# Reshaping a nanobody interface against a DUF3768 protein

The target is a DUF3768 domain-containing protein from Mesorhizobium.

Target sequence: MSRALDGTVIKTRSLNDDLRIHRLGGSIVITSGISALGPSTVRDIISAITAFDGFTSENDPYGEHDCAVMTVSEMKIIWKIDYYDLSRRYHSPGPSDRNVTSRVMTIMRAGEY

The site centres on an acidic loop carrying E58, D60, E64 and D66, with P61 and Y62 in its midst. On one side lie the helical residues R3, T8, V9 and T12. On the other, strand residues C67, A68, V69 and I78 form a largely nonpolar surface with A110 and Y113.

Starting nanobody: QVKLEESGGGLVQAGGSLRLSCAASGSTFLMKYMGWFRQAPGKEREFVADISTSSGRTYYADSVKGRFTIYRDNYKNTVYLQMNSLKPEDTAVYYCNAYILLDQKKYWGQGTQVTVSS

Backbone model:
């Protein structure tokens, strides 16, 4: 049986997609490993992240669209959205509520961590 | 490499409770979710519960809803399964699992036996 999505999952996914696809509702940061590839390659990586559609029931069973590993120009990269409170010191008390969440997408090379 | 180590299994009377633990060690970066499956003798391994490491959302098999609670301790990379109102049909080997996004792979523990006597 697939997992039934509730309203908070759908809202969380929508907010994550707004950031990933439209660059809205949060911050995007890149690691030094990504930055070192140069601005043209960074733009290609961001465009690929925008276009990503490889979520499956195994890798994203809750349908949150919060992270993925993918290959761009033969490079394995990772992007991940983290949910902080507005001070960015603690976890968000409600990731589906943008009024209490600072949403940050980090883009990194595989193996940096 | 990720190592999953279960504990907390044992023998309990029907109606009783047990808490299982599963500690993850090794390369646990980007662990997407942790959870539990179980396998009774002569049966296929079946899903019990899991929890998202990012949102803390949980999901349960219908057969355990209301009786079992999954939760985790982010500081210890440990997931727990609180099993209440145990029934003989809950008797099984319980396996911890975790999905590591970077490896695109599930990892499994060795299992811990839970036996519920009538």
């Amino acid at each position: 049986m697939s997992r039934a999505l509730d309203g908070t999952v759908i809202k969380t996914r929508s907010l994550n997609d707004d950031l990933r696809i439209h660059r809205l509702g949060g911050s995007i940061v890149i690691t030094s490993g990504i930055s070192a590839l140069g601005p043209s390659t960074v733009r290609d990586i961001i465009s690929a992240i925008t276009a990503f559609d490889g979520f499956t029931s195994e890798n994203d069973p809750y349908g949150e669209h919060d992270c993925a590993v993918m290959t761009v120009s033969e490079m394995k990269i990772i992007w991940k959205i983290d949910y902080y409170d507005l001070s960015r010191r603690y976890h968000s008390p409600g990731p589906s509520d943008r009024n209490v969440t600072s949403r940050v997408m980090t883009i990194m090379r595989a193996g940096e961590y | 490499q990720v190592k999953l180590e279960e504990s907390g299994g044992g023998l309990v009377q029907a109606g009783g409770s047990l808490r299982l633990s599963c500690a993850a060690s090794g390369s646990t970066f980007l662990m997407k979710y942790m959870g539990w499956f179980r396998q009774a003798p002569g049966k296929e391994r079946e899903f019990v519960a899991d929890i998202s490491t990012s949102s803390g959302r949980t999901y349960y098999a219908d057969s355990v809803k209301g009786r079992f609670t999954i939760y985790r301790d982010n500081y210890k990379n440990t997931v727990y399964l609180q099993m209440n109102s145990l029934k003989p049909e809950d008797t099984a080997v319980y396996y911890c699992n975790a999905y590591i996004l970077l490896d695109q792979k599930k990892y499994w523990g060795q299992g811990t036996q839970v036996t519920v006597s009538s």

Numbering runs sequentially along each chain, not by an antibody scheme. The binder's CDR2 gathers around target Y62, CDR1 spans the acidic loop and the nonpolar surface, and CDR3 reaches over the strands. All structures and rankings here are computed predictions, not measurements.

## Trial 1: S52K and L101I

With S52K in CDR2 and L101I in CDR3, the binder ranks about the same as the start, which remains the working design. S52 rests against target Y62, whereas lysine reaches target E64 and D66 to form salt bridges. Meanwhile, I101 keeps target C67 but gives up A68 and V69, and binder S55 loses its hydrogen bond to target E64. The gains and losses may cancel.

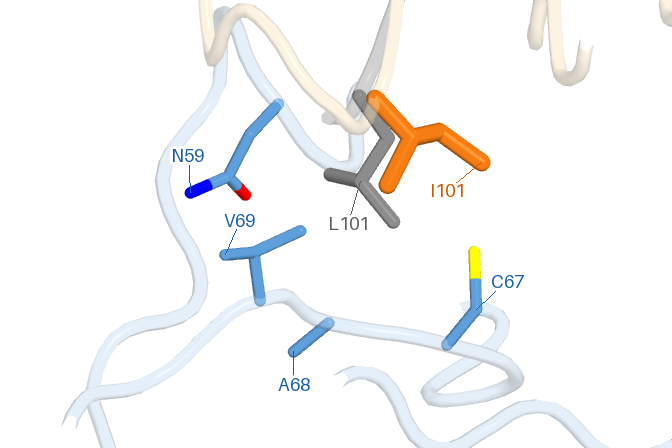
L101I, with the old side chain gray, the new one orange, and target N59, C67, A68 and V69 blue. Each close-up shows one of several predicted models, with close polar atoms joined by dashes; the text counts only contacts that most of the models share.

## Trial 2: Q104F

Q104F, in CDR3, ranks worse. The glutamine lies against target V69, but the phenylalanine settles against N59 of the polar loop. Binder Y33 loses its hydrogen bond to the target E58 backbone, and binder D50 and Y59 lose backbone hydrogen bonds to target Y62. The ring may be disturbing how the binder sits on that loop.

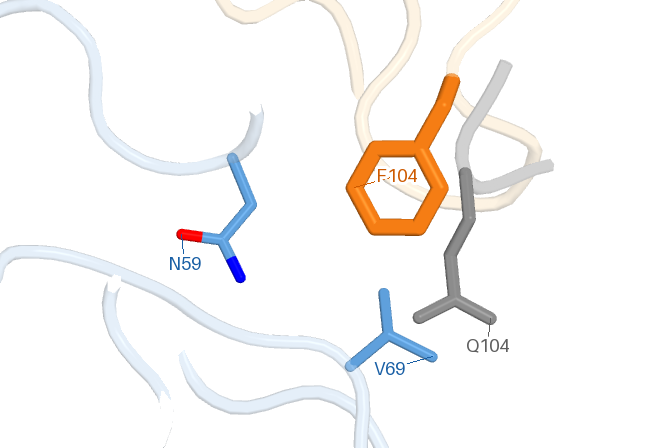
Q104F beside target N59 and V69.

## Trial 3: L101I

On its own, L101I leaves the ranking essentially unchanged and is not kept. Isoleucine covers target C67, A68 and V69 just as leucine does, and binder K32 adds a hydrogen bond to the target N59 backbone. This nonpolar patch seems to accept either branching pattern.

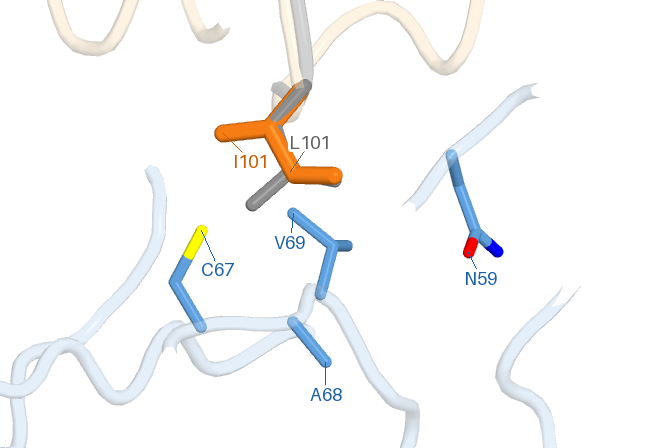
L101I with target N59, C67, A68 and V69.

## Trial 4: S52R and Y99D

Together, S52R and Y99D rank far worse. In the working design, S52 touches target Y62, and Y99 of CDR3 lies along target E58 and N59. The variant cannot be placed reliably, so its contacts are unknown. Aspartate could plausibly be repelled by the acidic loop, but the trial does not separate the two changes.

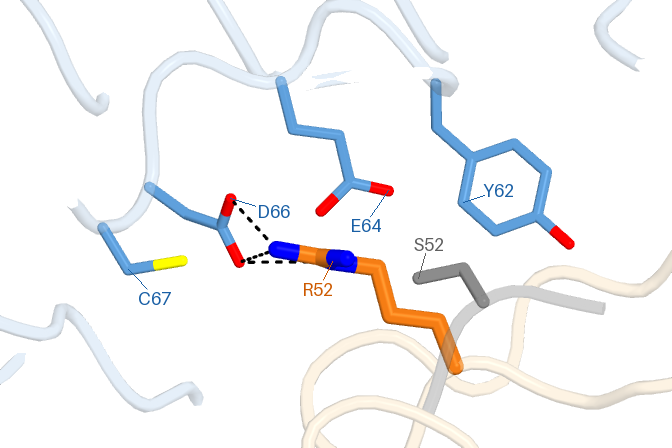
S52R with target Y62, E64, D66 and C67.

## Trial 5: K32Y

The CDR1 change K32Y ranks worse. Lysine forms salt bridges to target D60 and D66 while touching C67. Tyrosine lies against target N59, D66 and C67 and hydrogen-bonds to D66, but carries no charge. A bulky neutral ring is probably a poor exchange for a flexible cation between these carboxylates.

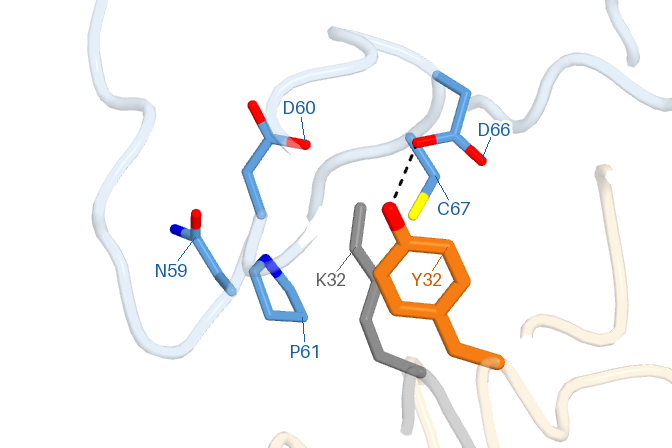
K32Y among target N59, D60, P61, D66 and C67.

## Trial 6: Y33R

With Y33R in CDR1, the design ranks far worse. The tyrosine rests on target P61 and hydrogen-bonds to the E58 backbone, while the arginine variant has no dependable binding geometry. Aromatic rings sit well against proline, and that fit may matter more here than adding positive charge near an acidic loop.

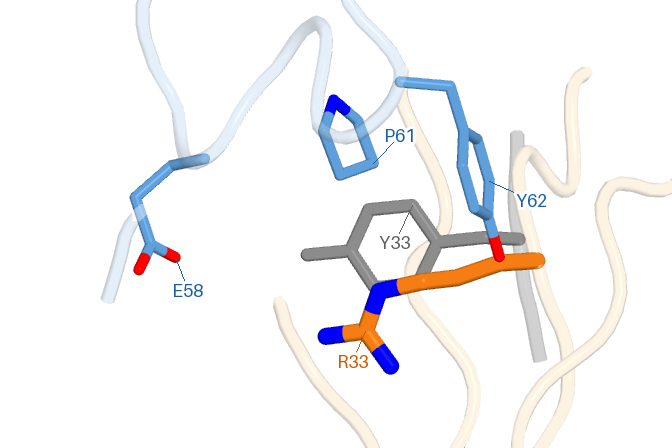
Y33R beside target E58, P61 and Y62.

## Trial 7: Y33W and L101N

Pairing Y33W with L101N also ranks far worse. The complex is too uncertain to show what replaces Y33's contacts with target E58 and P61, or L101's with target C67, A68 and V69. Tryptophan may be too large, or asparagine too polar for that strand, or both.

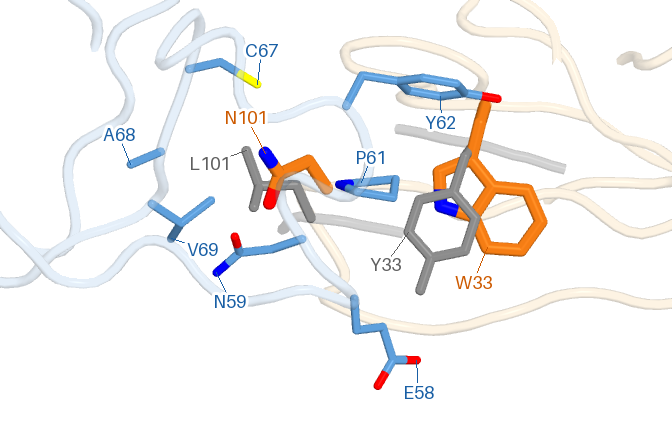
Y33W and L101N with target E58, P61, C67, A68 and V69.

## Trial 8: K32T and Y33A

Shortening two CDR1 neighbours through K32T and Y33A gives a design that ranks far worse. No trustworthy placement emerges. Threonine cannot reproduce the salt bridges to target D60 and D66, and alanine has neither a ring for target P61 nor a hydroxyl for the E58 backbone. Either loss could contribute.

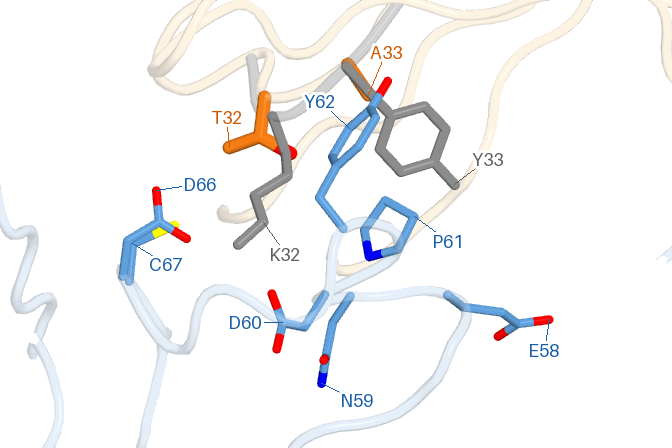
K32T and Y33A with target E58, D60, P61 and D66.

## Trial 9: T58S

T58S, which removes a methyl group in CDR2, ranks better and enters the working design. Threonine and serine both merely graze target Y62, and the only other difference is a lost hydrogen bond from binder R57 to target T8. The contacts do not explain the gain.

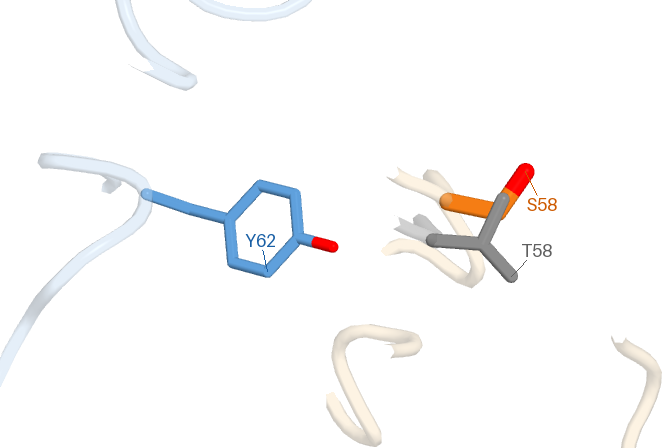
T58S near target Y62.

## Trial 10: S52K and S54G

Adding S52K and S54G ranks better again, and both are carried forward with T58S. Beforehand, S52 touches target Y62 and hydrogen-bonds to E64, while S54 hydrogen-bonds to target D66 and Y83. Now K52 lies along target Y62 and E64 and takes over the salt bridge to D66 from binder K32. G54 makes no lasting contact.

Since S52K brings no gain alongside L101I in trial 1, glycine may give the lysine room or let CDR2 bend differently. That remains an inference, because neither change is tested alone and the background now includes S58.

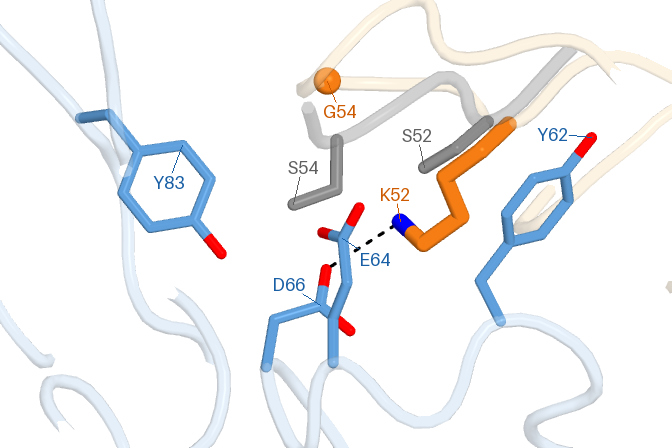
S52K and S54G with target Y62, E64, D66 and Y83.

## Trial 11: R57S

Against this new working design, R57S ranks worse. The CDR2 arginine ties two parts of the target together: it hydrogen-bonds to T8 and T12 and touches V9 in the helix, while lying against Y62 and pairing with E64 in the loop. Serine holds none of these, presumably for lack of both reach and charge.

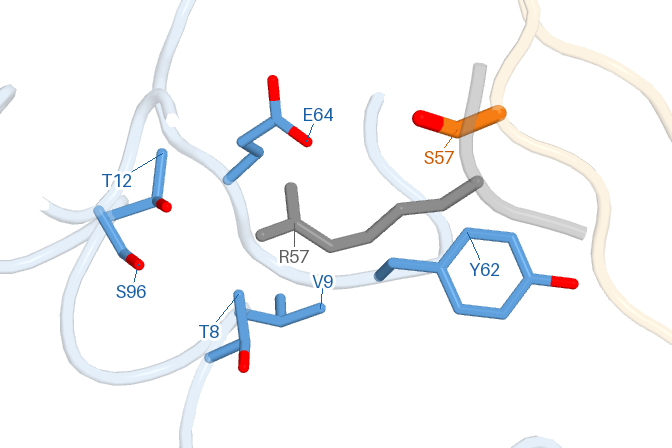
R57S with target T8, V9, T12, Y62 and E64.

## Trial 12: K32S

K32S ranks level with the working design, so lysine stays. Serine only brushes target N59 and C67, giving up hydrogen bonds to their backbones and the salt bridge to D60. The charge at binder position 32 may be dispensable now that K52 pairs with target D66. Alternatively, the earlier cost of K32Y may owe more to bulk than to lost charge.

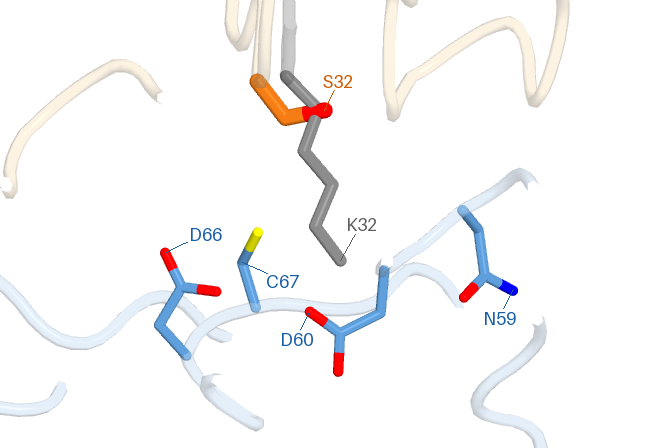
K32S among target N59, D60, D66 and C67.

## Trial 13: L30F and L102A

The combination of L30F in CDR1 and L102A in CDR3 ranks worse. L30 touches target I78 and Y113, and phenylalanine extends that to C67 and K80. A102 keeps the backbone hydrogen bond to target K76 but loses leucine's contact with target A110. Farther off, binder R57 loses hydrogen bonds to target T12 and the T8 backbone. This trial alone cannot apportion the cost.

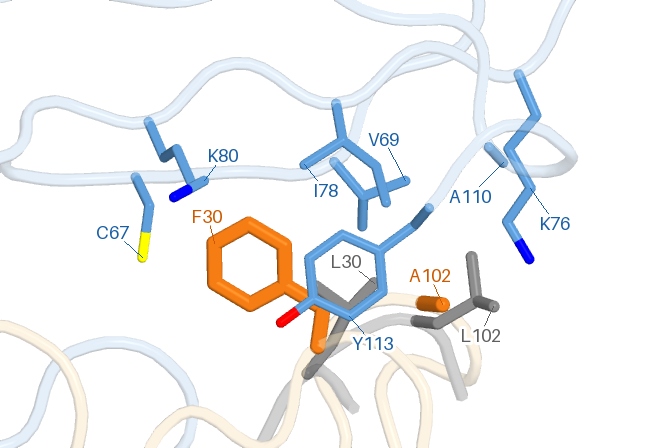
L30F and L102A with target C67, K76, I78, K80, A110 and Y113.

## Trial 14: L30F

L30F by itself ranks worse too. The ring retains target I78 and Y113 and adds M108, yet binder K32 lies less closely against target D60, and binder R57 again loses those hydrogen bonds to the helix. The larger side chain may shift the whole binder, trading distant polar contacts for local nonpolar ones.

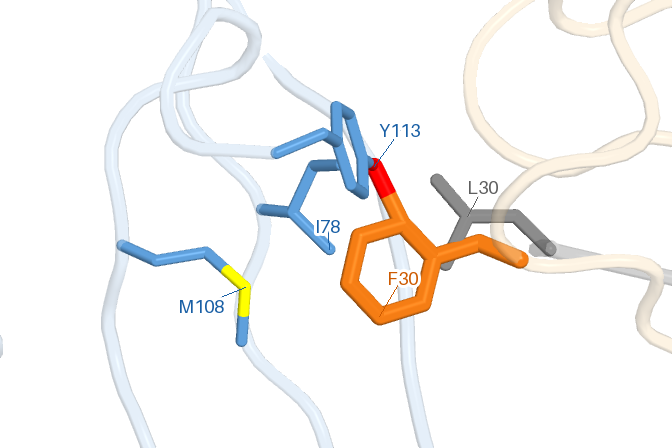
L30F beside target I78, M108 and Y113.

## Trial 15: L30F and S58T

When L30F comes with the reversion S58T, the design ranks worse. Here F30 keeps target I78 but exchanges Y113 for K80, and T58 lacks even serine's glancing contact with target Y62. Binder K32 regains its salt bridge to target D66 but loses its hydrogen bond to the C67 backbone. The result fits the separate comparisons favoring L30 and S58.

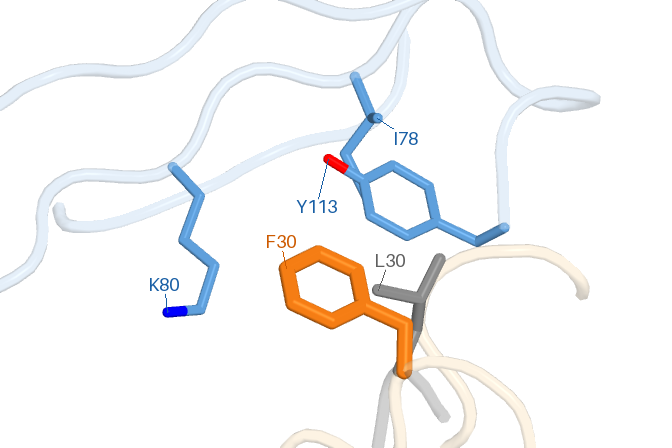
L30F beside target I78, K80 and Y113.

## Trial 16: L101M and L102Y

Replacing the adjacent CDR3 leucines through L101M and L102Y ranks worse. Locally little is lost: M101 still covers target C67, A68 and V69, while Y102 keeps target A110 and the backbone hydrogen bond to K76, and now also leans on K76. The cost may lie elsewhere, since binder K32 loses its hydrogen bond to the target C67 backbone and binder R57 loses those to target T12 and the T8 backbone.

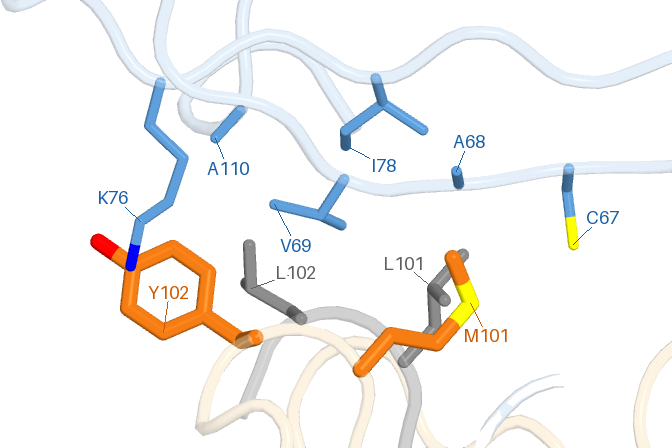
L101M and L102Y with target C67, A68, V69, K76 and A110.

## Trial 17: L30F and R57S

L30F with R57S ranks worse, as each does separately. F30 meets the same target residues as leucine, I78 and Y113. S57 only skims target Y62, abandoning arginine's hold on the helix and E64. Added salt bridges from binder K32 to target D66 and from binder K52 to target E64 apparently do not compensate.

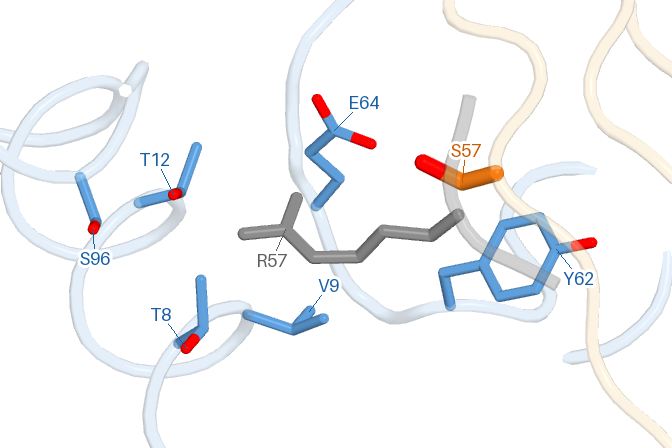
R57S with target T8, V9, T12, Y62 and E64.

## Trial 18: Y33R

Made on the current working design, Y33R again ranks far worse. This time its contacts can be read. Arginine keeps the hydrogen bond to the target E58 backbone and touches P61, but no longer lies against E58. Binder K32 also loses close contact with target N59 and D60, and binder L30 with target Y113. The tyrosine ring may help seat CDR1, though these modest shifts only partly explain so large a drop.

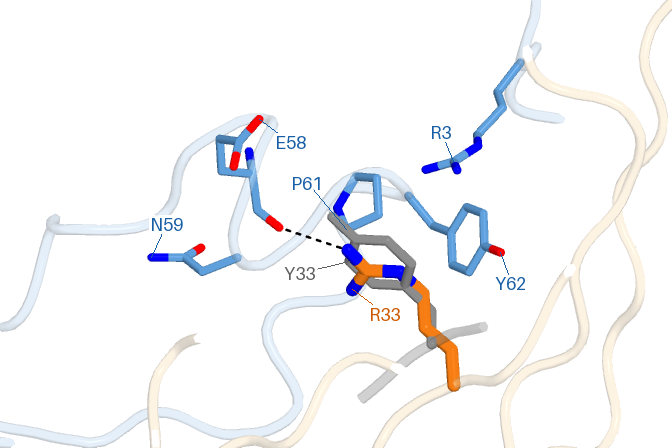
Y33R with target R3, E58, N59, P61 and Y62.

## The resulting design

The best design carries S52K, S54G and T58S, all in CDR2. It ranks far better than the start, and its interface is predicted with confidence.

Final sequence: QVKLEESGGGLVQAGGSLRLSCAASGSTFLMKYMGWFRQAPGKEREFVADIKTGSGRSYYADSVKGRFTIYRDNYKNTVYLQMNSLKPEDTAVYYCNAYILLDQKKYWGQGTQVTVSS

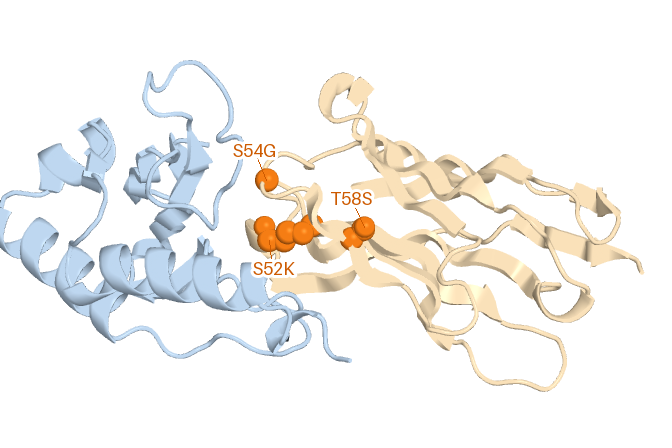
The final complex, with the target pale blue, the binder pale orange and the side chains that differ from the start as orange spheres.

## What this target wants from a binder

The predictions favor a binder that holds the acidic loop with well-placed side chains. They prefer tyrosine at position 33, against target P61 and the E58 backbone, and arginine at 57, linking the target helix to Y62 and E64. Lysine at 52 pairs with target D66 and is favored together with glycine at 54, while serine is preferred at 58 for reasons the contacts leave open. Binder D50 and Y59 meet target R3 and Y62, though neither is varied. Position 32 accepts lysine or serine in the final background.

On the nonpolar surface, the predictions favor medium-sized aliphatic side chains: leucine at 30, leucine or isoleucine at 101, and probably leucine at 102, which is changed only in pairs.

They argue against replacing binder Y33, shortening R57, or introducing phenylalanine at 30 or 104 or tyrosine at 32. Aspartate at 99, arginine at 52 and asparagine at 101 are suspect, although none is isolated. Extra positive charge or extra salt bridges do not in themselves improve predicted binding, and appear worthwhile only when the rest of the interface stays seated.